# A nanobody on the surface of a SnoaL-like domain

The target is a SnoaL-like domain-containing protein from Sphingomonadaceae, and the binder is a nanobody. All structures and outcomes here are model predictions, and none has been tested experimentally.

Target sequence: MSLEGNKKVALEFFDAVASGDTARMGALMTDDATWWVIPSTVFSGLHQKNDFLAIVPQLFAEADGPFTFRFDDITAENNRVAITAKGHILMKSGKAYSSDYHFLLFFRDGKISAGKEYMDSAHVGEVFGFPEATVAA

Starting nanobody: QVQLQESGGGLVQAGGSLRLSCAASGSTSNIRRTGWYRQAPGKEREFVAAITSSGRTKYADSVKGRFTISRDNAKNTVYLQMNSLKPEDTAVYYCAVIQKRRPIKVYWGQGTQVTVSS

The two are predicted to dock like this:
């Protein structure tokens, strides 16, 4: 039952992400929650809750339409939910962003306490730009 | 590296207006986006409005048509014009700046109180 509850919270969370509803996202996260994004993108790193919630609306400022998720697989074990999904957004630049995702979510007391986000980092670079390389500088 | 100074908060009657300012100093060349957020007691911090370096804007549905975000590049200052204020707009308003670095870095101001009386 708590496993199914955690799955429902995960899906509600990504619905809030897709709609840019950061108040709803925050309500589904613990106060100390973190969000990690796979290396080599402009979004990469370990973000504290409020920092992560500040980043989400940035995506919609560049968008020319809704962000949509299609969830393929969802599995829960212990305090974790693993999701494979496809995300799509059309950018104001005219570029389409379409990425295959893996999310690993950690739960505490029915809320997300940590998230790990994996996606096609090369495609993120093509659409959102590549991070500044310290070695190249 | 970025320091933010909010101003312009205060007490205002419902239906009134306020203009918030967010002045940025320090390493401002890498700013990609400046935004306003608000947090009422006991509630989650929520997005209000943002403006990108290219001038594109985004608003929360709850403030569209009433609030306008703008930027003065010469002063490194972002403004939030708040019109037709409602009691539910009462909150501490925070300015946030996003720099696109590795890792991405978010800087917050200290906040300015906005109180809307009925």
């Amino acid at each position: 039952m708590s496993l199914e509850g955690n799955k429902k919270v995960a899906l509600e969370f990504f619905d809030a992400v897709a709609s840019g509803d950061t108040a709803r996202m925050g309500a589904l996260m613990t106060d100390d929650a973190t969000w990690w994004v796979i290396p080599s993108t402009v979004f990469s790193g370990l973000h504290q809750k409020n920092d992560f919630l500040a980043i989400v609306p940035q995506l919609f400022a560049e968008a020319d339409g809704p962000f949509t998720f299609r969830f393929d697989d969802i599995t829960a074990e212990n305090n974790r939910v693993a999701i494979t999904a496809k995300g799509h957004i059309l950018m104001k630049s005219g570029k389409a962003y379409s990425s295959d995702y893996h999310f690993l979510l950690f739960f505490r007391d029915g809320k997300i306490s940590a998230g790990k986000e994996y996606m096609d980092s090369a495609h993120v670079g093509e659409v959102f730009g590549f991070p500044e390389a310290t070695v190249a500088a | 590296q970025v320091q933010l100074q909010e101003s312009g908060g205060g007490l205002v009657q419902a239906g009134g207006s306020l203009r918030l300012s967010c002045a940025a100093s320090g390493s401002t060349s890498n700013i990609r986006r400046t935004g306003w957020y608000r947090q009422a007691p006991g509630k989650e911090r929520e997005f209000v409005a943002a403006i990108t370096s290219s001038g594109r804007t985004k608003y929360a549905d709850s403030v569209k048509g009433r609030f306008t975000i703008s930027r003065d590049n010469a002063k490194n200052t972002v403004y939030l014009q708040m019109n037709s204020l409602k009691p539910e707009d009462t909150a501490v308003y925070y300015c946030a700046v996003i720099q696109k670095r590795r890792p991405i870095k978010v800087y917050w101001g200290q906040g300015t109180q906005v109180t809307v009386s009925s």

Residues are numbered sequentially along each chain, without an antibody numbering scheme.

The nanobody lies across the target's helical stretch from Asn50 to Glu62. Its framework residues Tyr37, Phe47 and Trp108 cover target Ala54, Pro57 and Asn50, while its Glu44 pairs with target Lys49. From CDR1, Arg33 rests on target Pro57 and Gln58, and from CDR2, Arg56 forms a salt bridge with target Glu62. In CDR3, Ile98, Ile104 and Val106 gather around target Ile55.

Each round mutates the parent sequence, meaning the best design so far, and is compared with it.

## Round 1: I98Y and P103T

With I98Y and P103T, predicted binding is equivalent to the parent's. Binder Ile98 packs against target Ile55 and Gln58, whereas tyrosine contacts Ala54 and hydrogen-bonds to its backbone. Binder Ile104 also loses touch with Ile55. Nearby in CDR3, Thr103 settles against target Val42 and Ser44, where proline only grazed Ser44. Gains and losses may cancel, and neither mutation is kept.

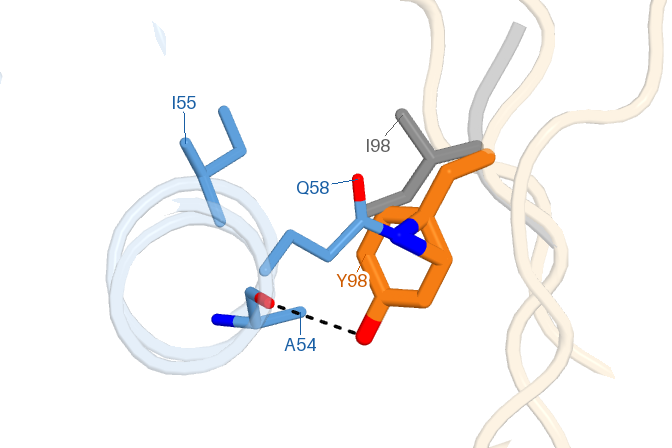
I98Y beside target Ala54, Ile55 and Gln58, with the old side chain gray, the new one orange and target residues blue. Only one of the repeated predictions is pictured each time, with dashes for its possible hydrogen bonds; a bond that most other predictions lack is treated as absent in the text.

## Round 2: R33F

R33F greatly improves predicted engagement of the target. The CDR1 arginine hydrogen-bonds to the backbone of target Ala54 and lies against Pro57 and Gln58. Phenylalanine gives up the bond but keeps the packing. A rigid, nonpolar ring probably suits this surface because it covers the proline and the glutamine's methylenes without the cost of partly burying a charge. R33F enters the parent sequence.

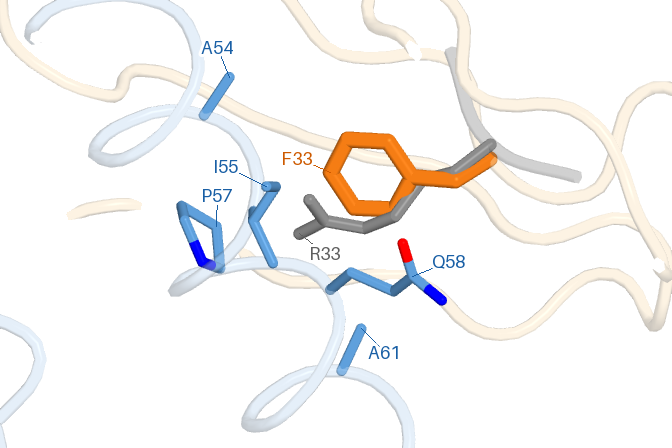
R33F with target Ala54, Pro57 and Gln58.

## Round 3: T52I and I104P

Together, T52I and I104P weaken predicted affinity. In this parent, binder Ile104 packs on target Val42 and Phe43 and shares a backbone hydrogen bond with Val42. Proline keeps the packing and adds Ser44, but the bond disappears, as might be expected of a residue with no amide hydrogen.

In CDR2, Ile52 presses a nonpolar group against target Glu62, which threonine only brushed. Either mutation could be responsible, and new contacts from binder Arg32, Lys100 and Arg102 do not compensate. Both mutations are dropped.

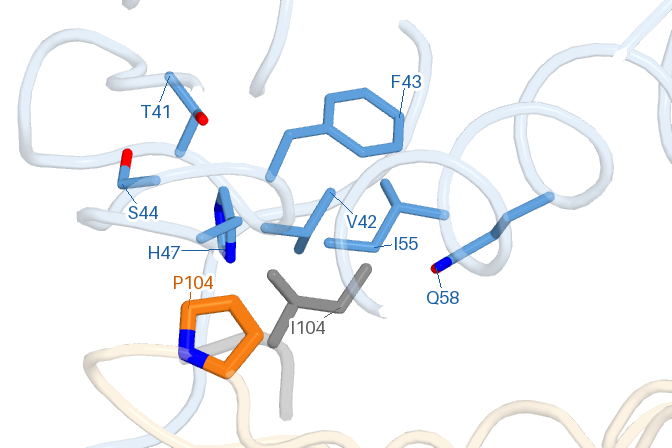
I104P with target Val42, Phe43 and Ser44.

## Round 4: R32S

Predicted binding after R32S is about the same. Binder Arg32 makes only glancing contact with target Gln58 and Phe128, so there seems little to lose. Serine hydrogen-bonds to Gln58, while framework Glu46 slips off target Ala23. The parent sequence keeps its arginine.

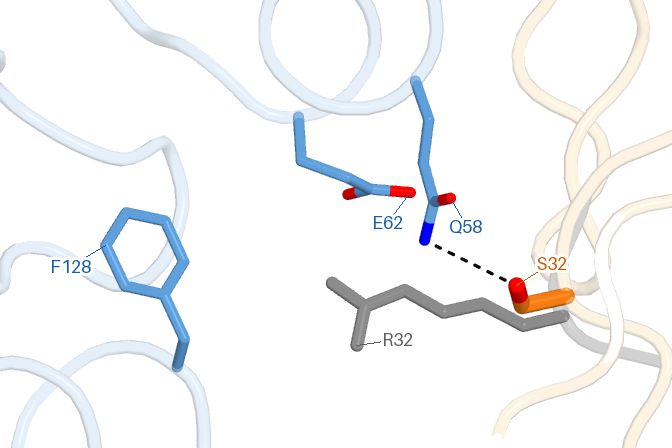
R32S near target Gln58 and Phe128.

## Round 5: F33I, P103Y and I104S

The combination of F33I, P103Y and I104S weakens the modelled interaction. Binder Ile33 still touches target Gln58 but misses Pro57. Ser104 preserves the backbone bond to target Val42, yet loses isoleucine's packing on Val42 and Phe43. Tyr103 rests on target Ser44, and binder Arg32 replaces Arg56 as the partner of target Glu62.

Reduced nonpolar cover at binder positions 33 and 104 is a plausible cause, though the mutations cannot be separated. The parent stands.

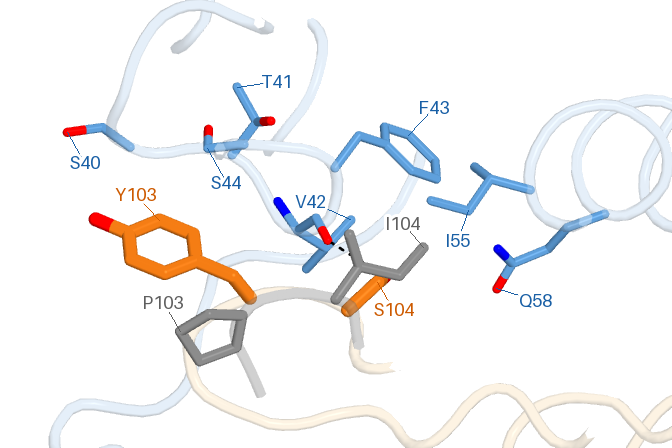
I104S and P103Y beside target Val42, Phe43 and Ser44.

## Round 6: P103T

On its own, P103T is computed to bind better than the parent. Threonine packs against target Val42, which proline scarcely reaches. Elsewhere, binder Thr52 gains a hydrogen bond to target Glu62, and Lys100 gains one to the backbone of target Phe130. Removing proline's constraint may let CDR3 settle more comfortably.

P103T is carried forward. Its neutral showing in round 1 could reflect either the accompanying I98Y or the different parent.

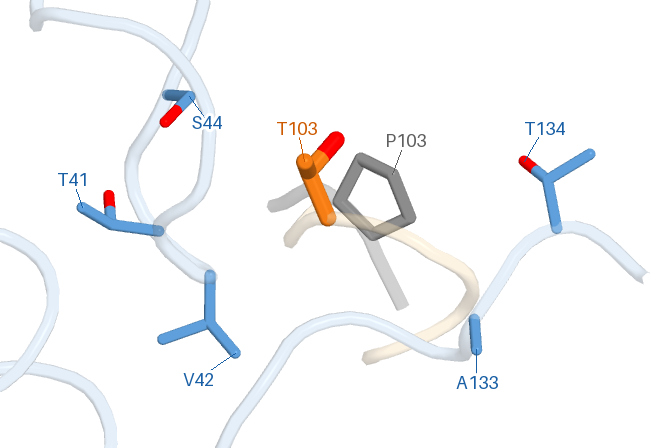
P103T beside target Val42 and Ser44.

## Round 7: T52S and S54R

T52S with S54R improves predicted engagement. Both CDR2 positions already hydrogen-bond to target Glu62. Ser52 retains its bond while giving up packing on target Ala61, and Arg54 turns the bond made by Ser54 into a salt bridge. A hydroxyl and a positive charge are natural partners for this carboxylate, although their separate contributions are unknown.

CDR1 adjusts too: Phe33 leaves target Pro57 and gains Leu59 and Glu62, and the backbone of Thr34 bonds to target Gln58. Both mutations join the parent sequence.

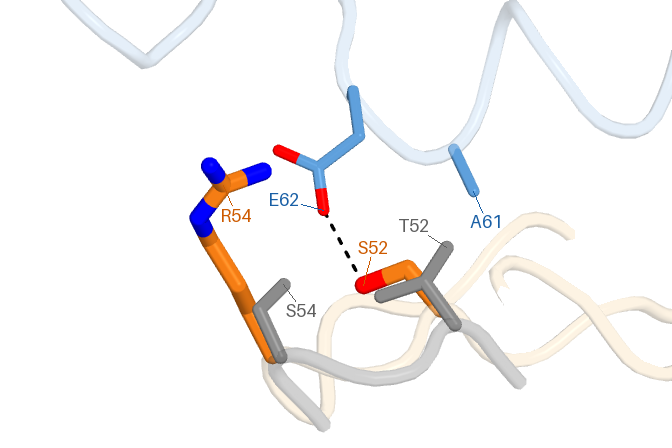
T52S and S54R with target Ala61 and Glu62.

## Round 8: F33W, A96I and V106M

F33W, A96I and V106M together sharply weaken predicted affinity. Binder Trp33 keeps target Gln58, Ala61 and Glu62 but loses Leu59. Ile96, like the alanine before it, hardly meets the target, and Met106 reproduces valine's contacts with target Asp51 and Ile55.

Meanwhile, the backbones of binder Thr34 and Gly35 lose their bonds to target Gln58, and Tyr37 loses its bond to target Ala54. The added bulk may hold the nanobody away from the helix. None of the mutations is kept.

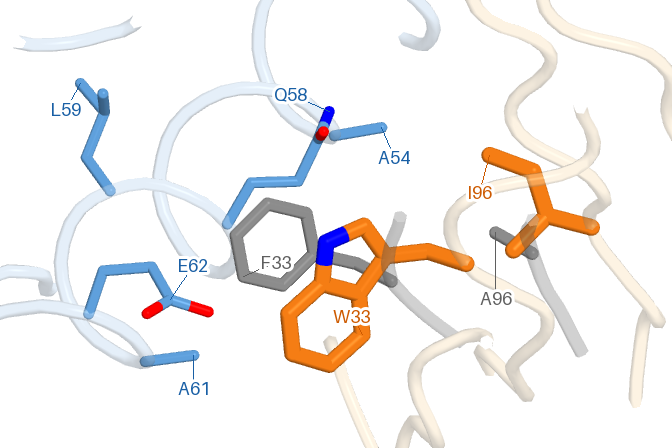
F33W and A96I around target Ala54, Gln58, Leu59 and Glu62.

## Round 9: F33K and A50N

Predicted binding after F33K and A50N is weaker. Where the binder's phenylalanine covers target Gln58, Leu59, Ala61 and Glu62, lysine merely skims Gln58 and Ala61. Binder Ala50 packs against Gln58, but asparagine finds no stable partner.

The nanobody shifts, and the hydrogen bonds lost in round 8 break again. Polar replacements seem poorly suited to this close-fitting patch, though neither is tested alone. The parent is unchanged.

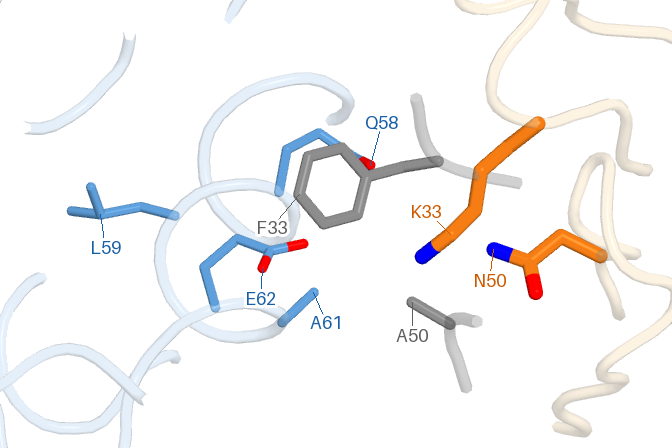
F33K and A50N near target Gln58, Leu59, Ala61 and Glu62.

## Round 10: T34S, A96T and I98W

The set T34S, A96T and I98W greatly weakens the modelled interaction. Binder Trp98 reaches further than isoleucine, adding target Phe43 and Leu59 to Ile55 and Gln58, while Thr96 remains as marginal as alanine. However, Ser34 loses threonine's backbone bond to Gln58, binder Gly35 and Tyr37 lose their bonds to it too, and Phe33 leaves Leu59.

Tryptophan may crowd its neighbors, but either companion mutation could contribute. Wider contact by one side chain apparently cannot repay disruption around Gln58, and all three are discarded.

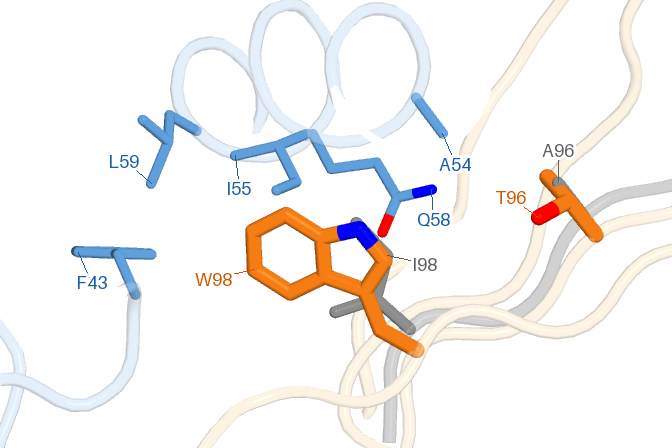
I98W and A96T with target Phe43, Ile55, Gln58 and Leu59.

## Round 11: R56G, I98L and K100F

With R56G, I98L and K100F, predicted binding is better. Binder Leu98 keeps isoleucine's contacts with target Ile55 and Gln58 and adds Ala54, and the backbone of Ala96 gains a bond to Gln58. Phe100 trades lysine's salt bridge to target Glu132 and bond to Phe130 for packing that spans Val42 and Phe43.

Gly56 abandons a salt bridge to target Glu62, perhaps affordably because binder Arg54 already supplies one. It also removes a positive charge from beside target Lys92. Better nonpolar fit may outweigh the lost ion pairs, but the credit belongs to the set, and all three are carried forward.

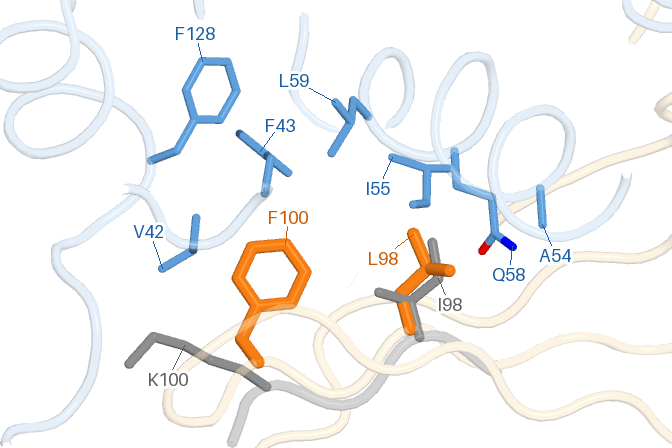
K100F and I98L with target Val42, Phe43, Ala54, Ile55 and Gln58.

## Round 12: T34K

T34K leaves predicted engagement comparable to the parent's. Binder position 34 bonds to target Gln58 through its backbone, which lysine does as threonine did. This probably explains the tolerance, although binder Leu98 loses contact with target Ala54. Threonine stays.

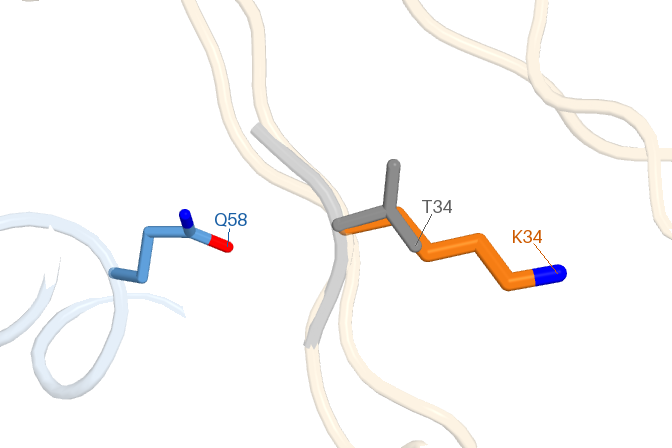
T34K beside target Gln58.

## Round 13: K58R

K58R leaves predicted affinity essentially as it is. Both CDR2 side chains lie against target Phe60 and Ala61, and arginine adds a hydrogen bond to the backbone of target Ser19. That bond brings no clear benefit, perhaps because water competes for it. The mutation is not kept.

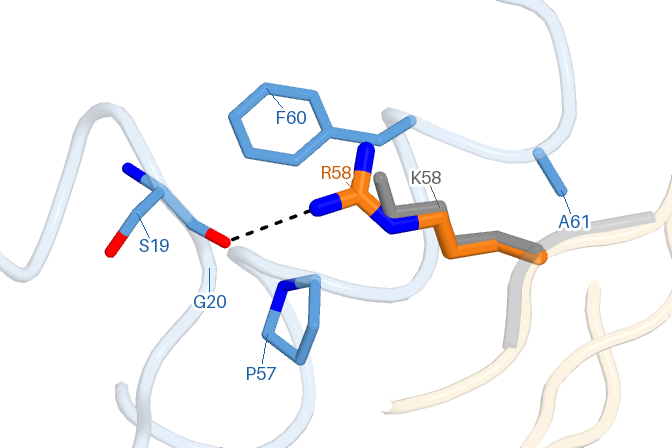
K58R with target Ser19, Phe60 and Ala61.

## Round 14: F33Y

Predicted binding after F33Y is much the same. Tyrosine covers target Gln58, Leu59, Ala61 and Glu62 just as phenylalanine does, while binder Leu98 loses its contact with target Ala54. The shared ring appears to do the work, with the hydroxyl tolerated. The parent retains phenylalanine.

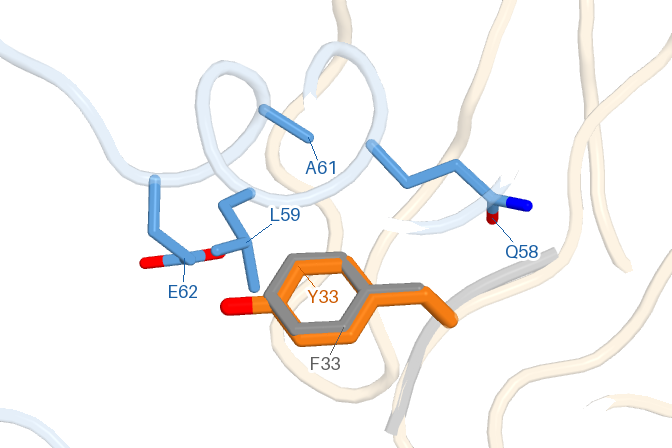
F33Y against target Gln58, Leu59, Ala61 and Glu62.

## Round 15: T103Y

T103Y makes little difference to the modelled interaction. In this parent, binder Thr103 packs on target Ser44. Tyrosine does likewise, and neighboring Arg102 gains a hydrogen bond to target Thr134. Such tolerance suggests that the gain in round 6 owed more to removing proline than to threonine itself. The mutation is not adopted.

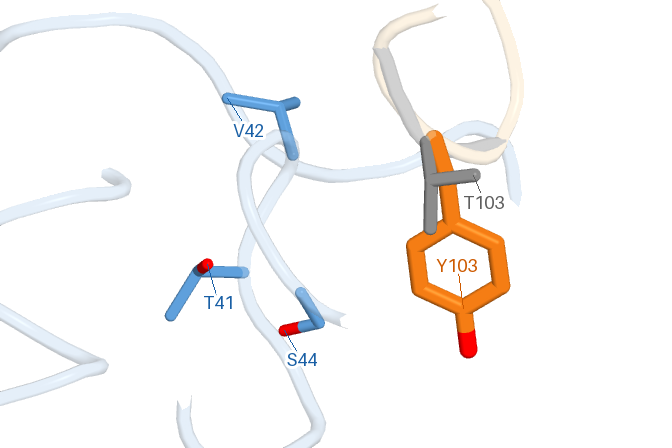
T103Y near target Val42 and Ser44.

## What the target asks of a binder

The best design is that of round 11, carrying R33F, T52S, S54R, R56G, I98L, K100F and P103T. It is predicted to bind far better than the starting nanobody, and its interface is modelled with confidence.

Final nanobody: QVQLQESGGGLVQAGGSLRLSCAASGSTSNIRFTGWYRQAPGKEREFVAAISSRGGTKYADSVKGRFTISRDNAKNTVYLQMNSLKPEDTAVYYCAVLQFRRTIKVYWGQGTQVTVSS

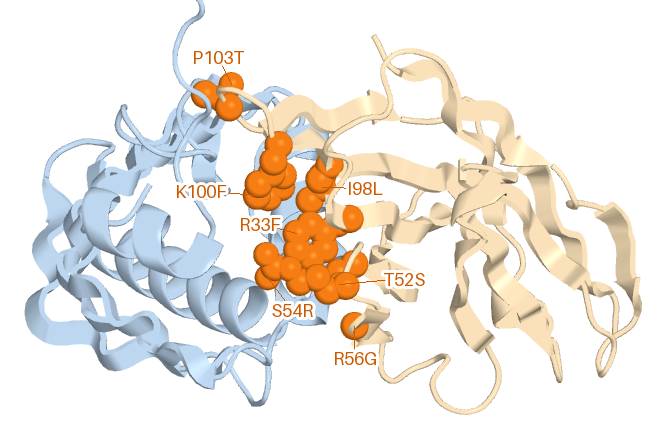
The whole final complex, with the target pale blue, the binder pale orange and side chains that differ from the start as orange spheres.

The predictions favor a close fit around target Gln58, which bonds to the backbones of binder residues 34, 35 and 96 and to Tyr37. Phenylalanine or tyrosine at binder position 33 covers this part of the helix, and R33F is the largest gain traced to a single mutation. Framework Tyr37, Phe47 and Trp108 support the interface throughout.

The target's nonpolar patch of Val42, Phe43 and Ile55 is best met by binder Leu98, Phe100 and Ile104, with the backbone of 104 free to bond to Val42. Target Glu62 suits a small hydroxyl at binder position 52 and arginine at 54. Threonine or tyrosine serves at 103, and the swaps at 32 and 58 matter little.

The predictions discourage arginine at binder position 33 and proline at 103. Less certainly, since the evidence comes from combined mutations, they argue against proline or serine at 104, tryptophan at 33 or 98, isoleucine or lysine at 33, and larger residues at 50 or 96. Above all, they favor keeping the hydrogen bonds around target Gln58 intact, since both of the steepest declines break them.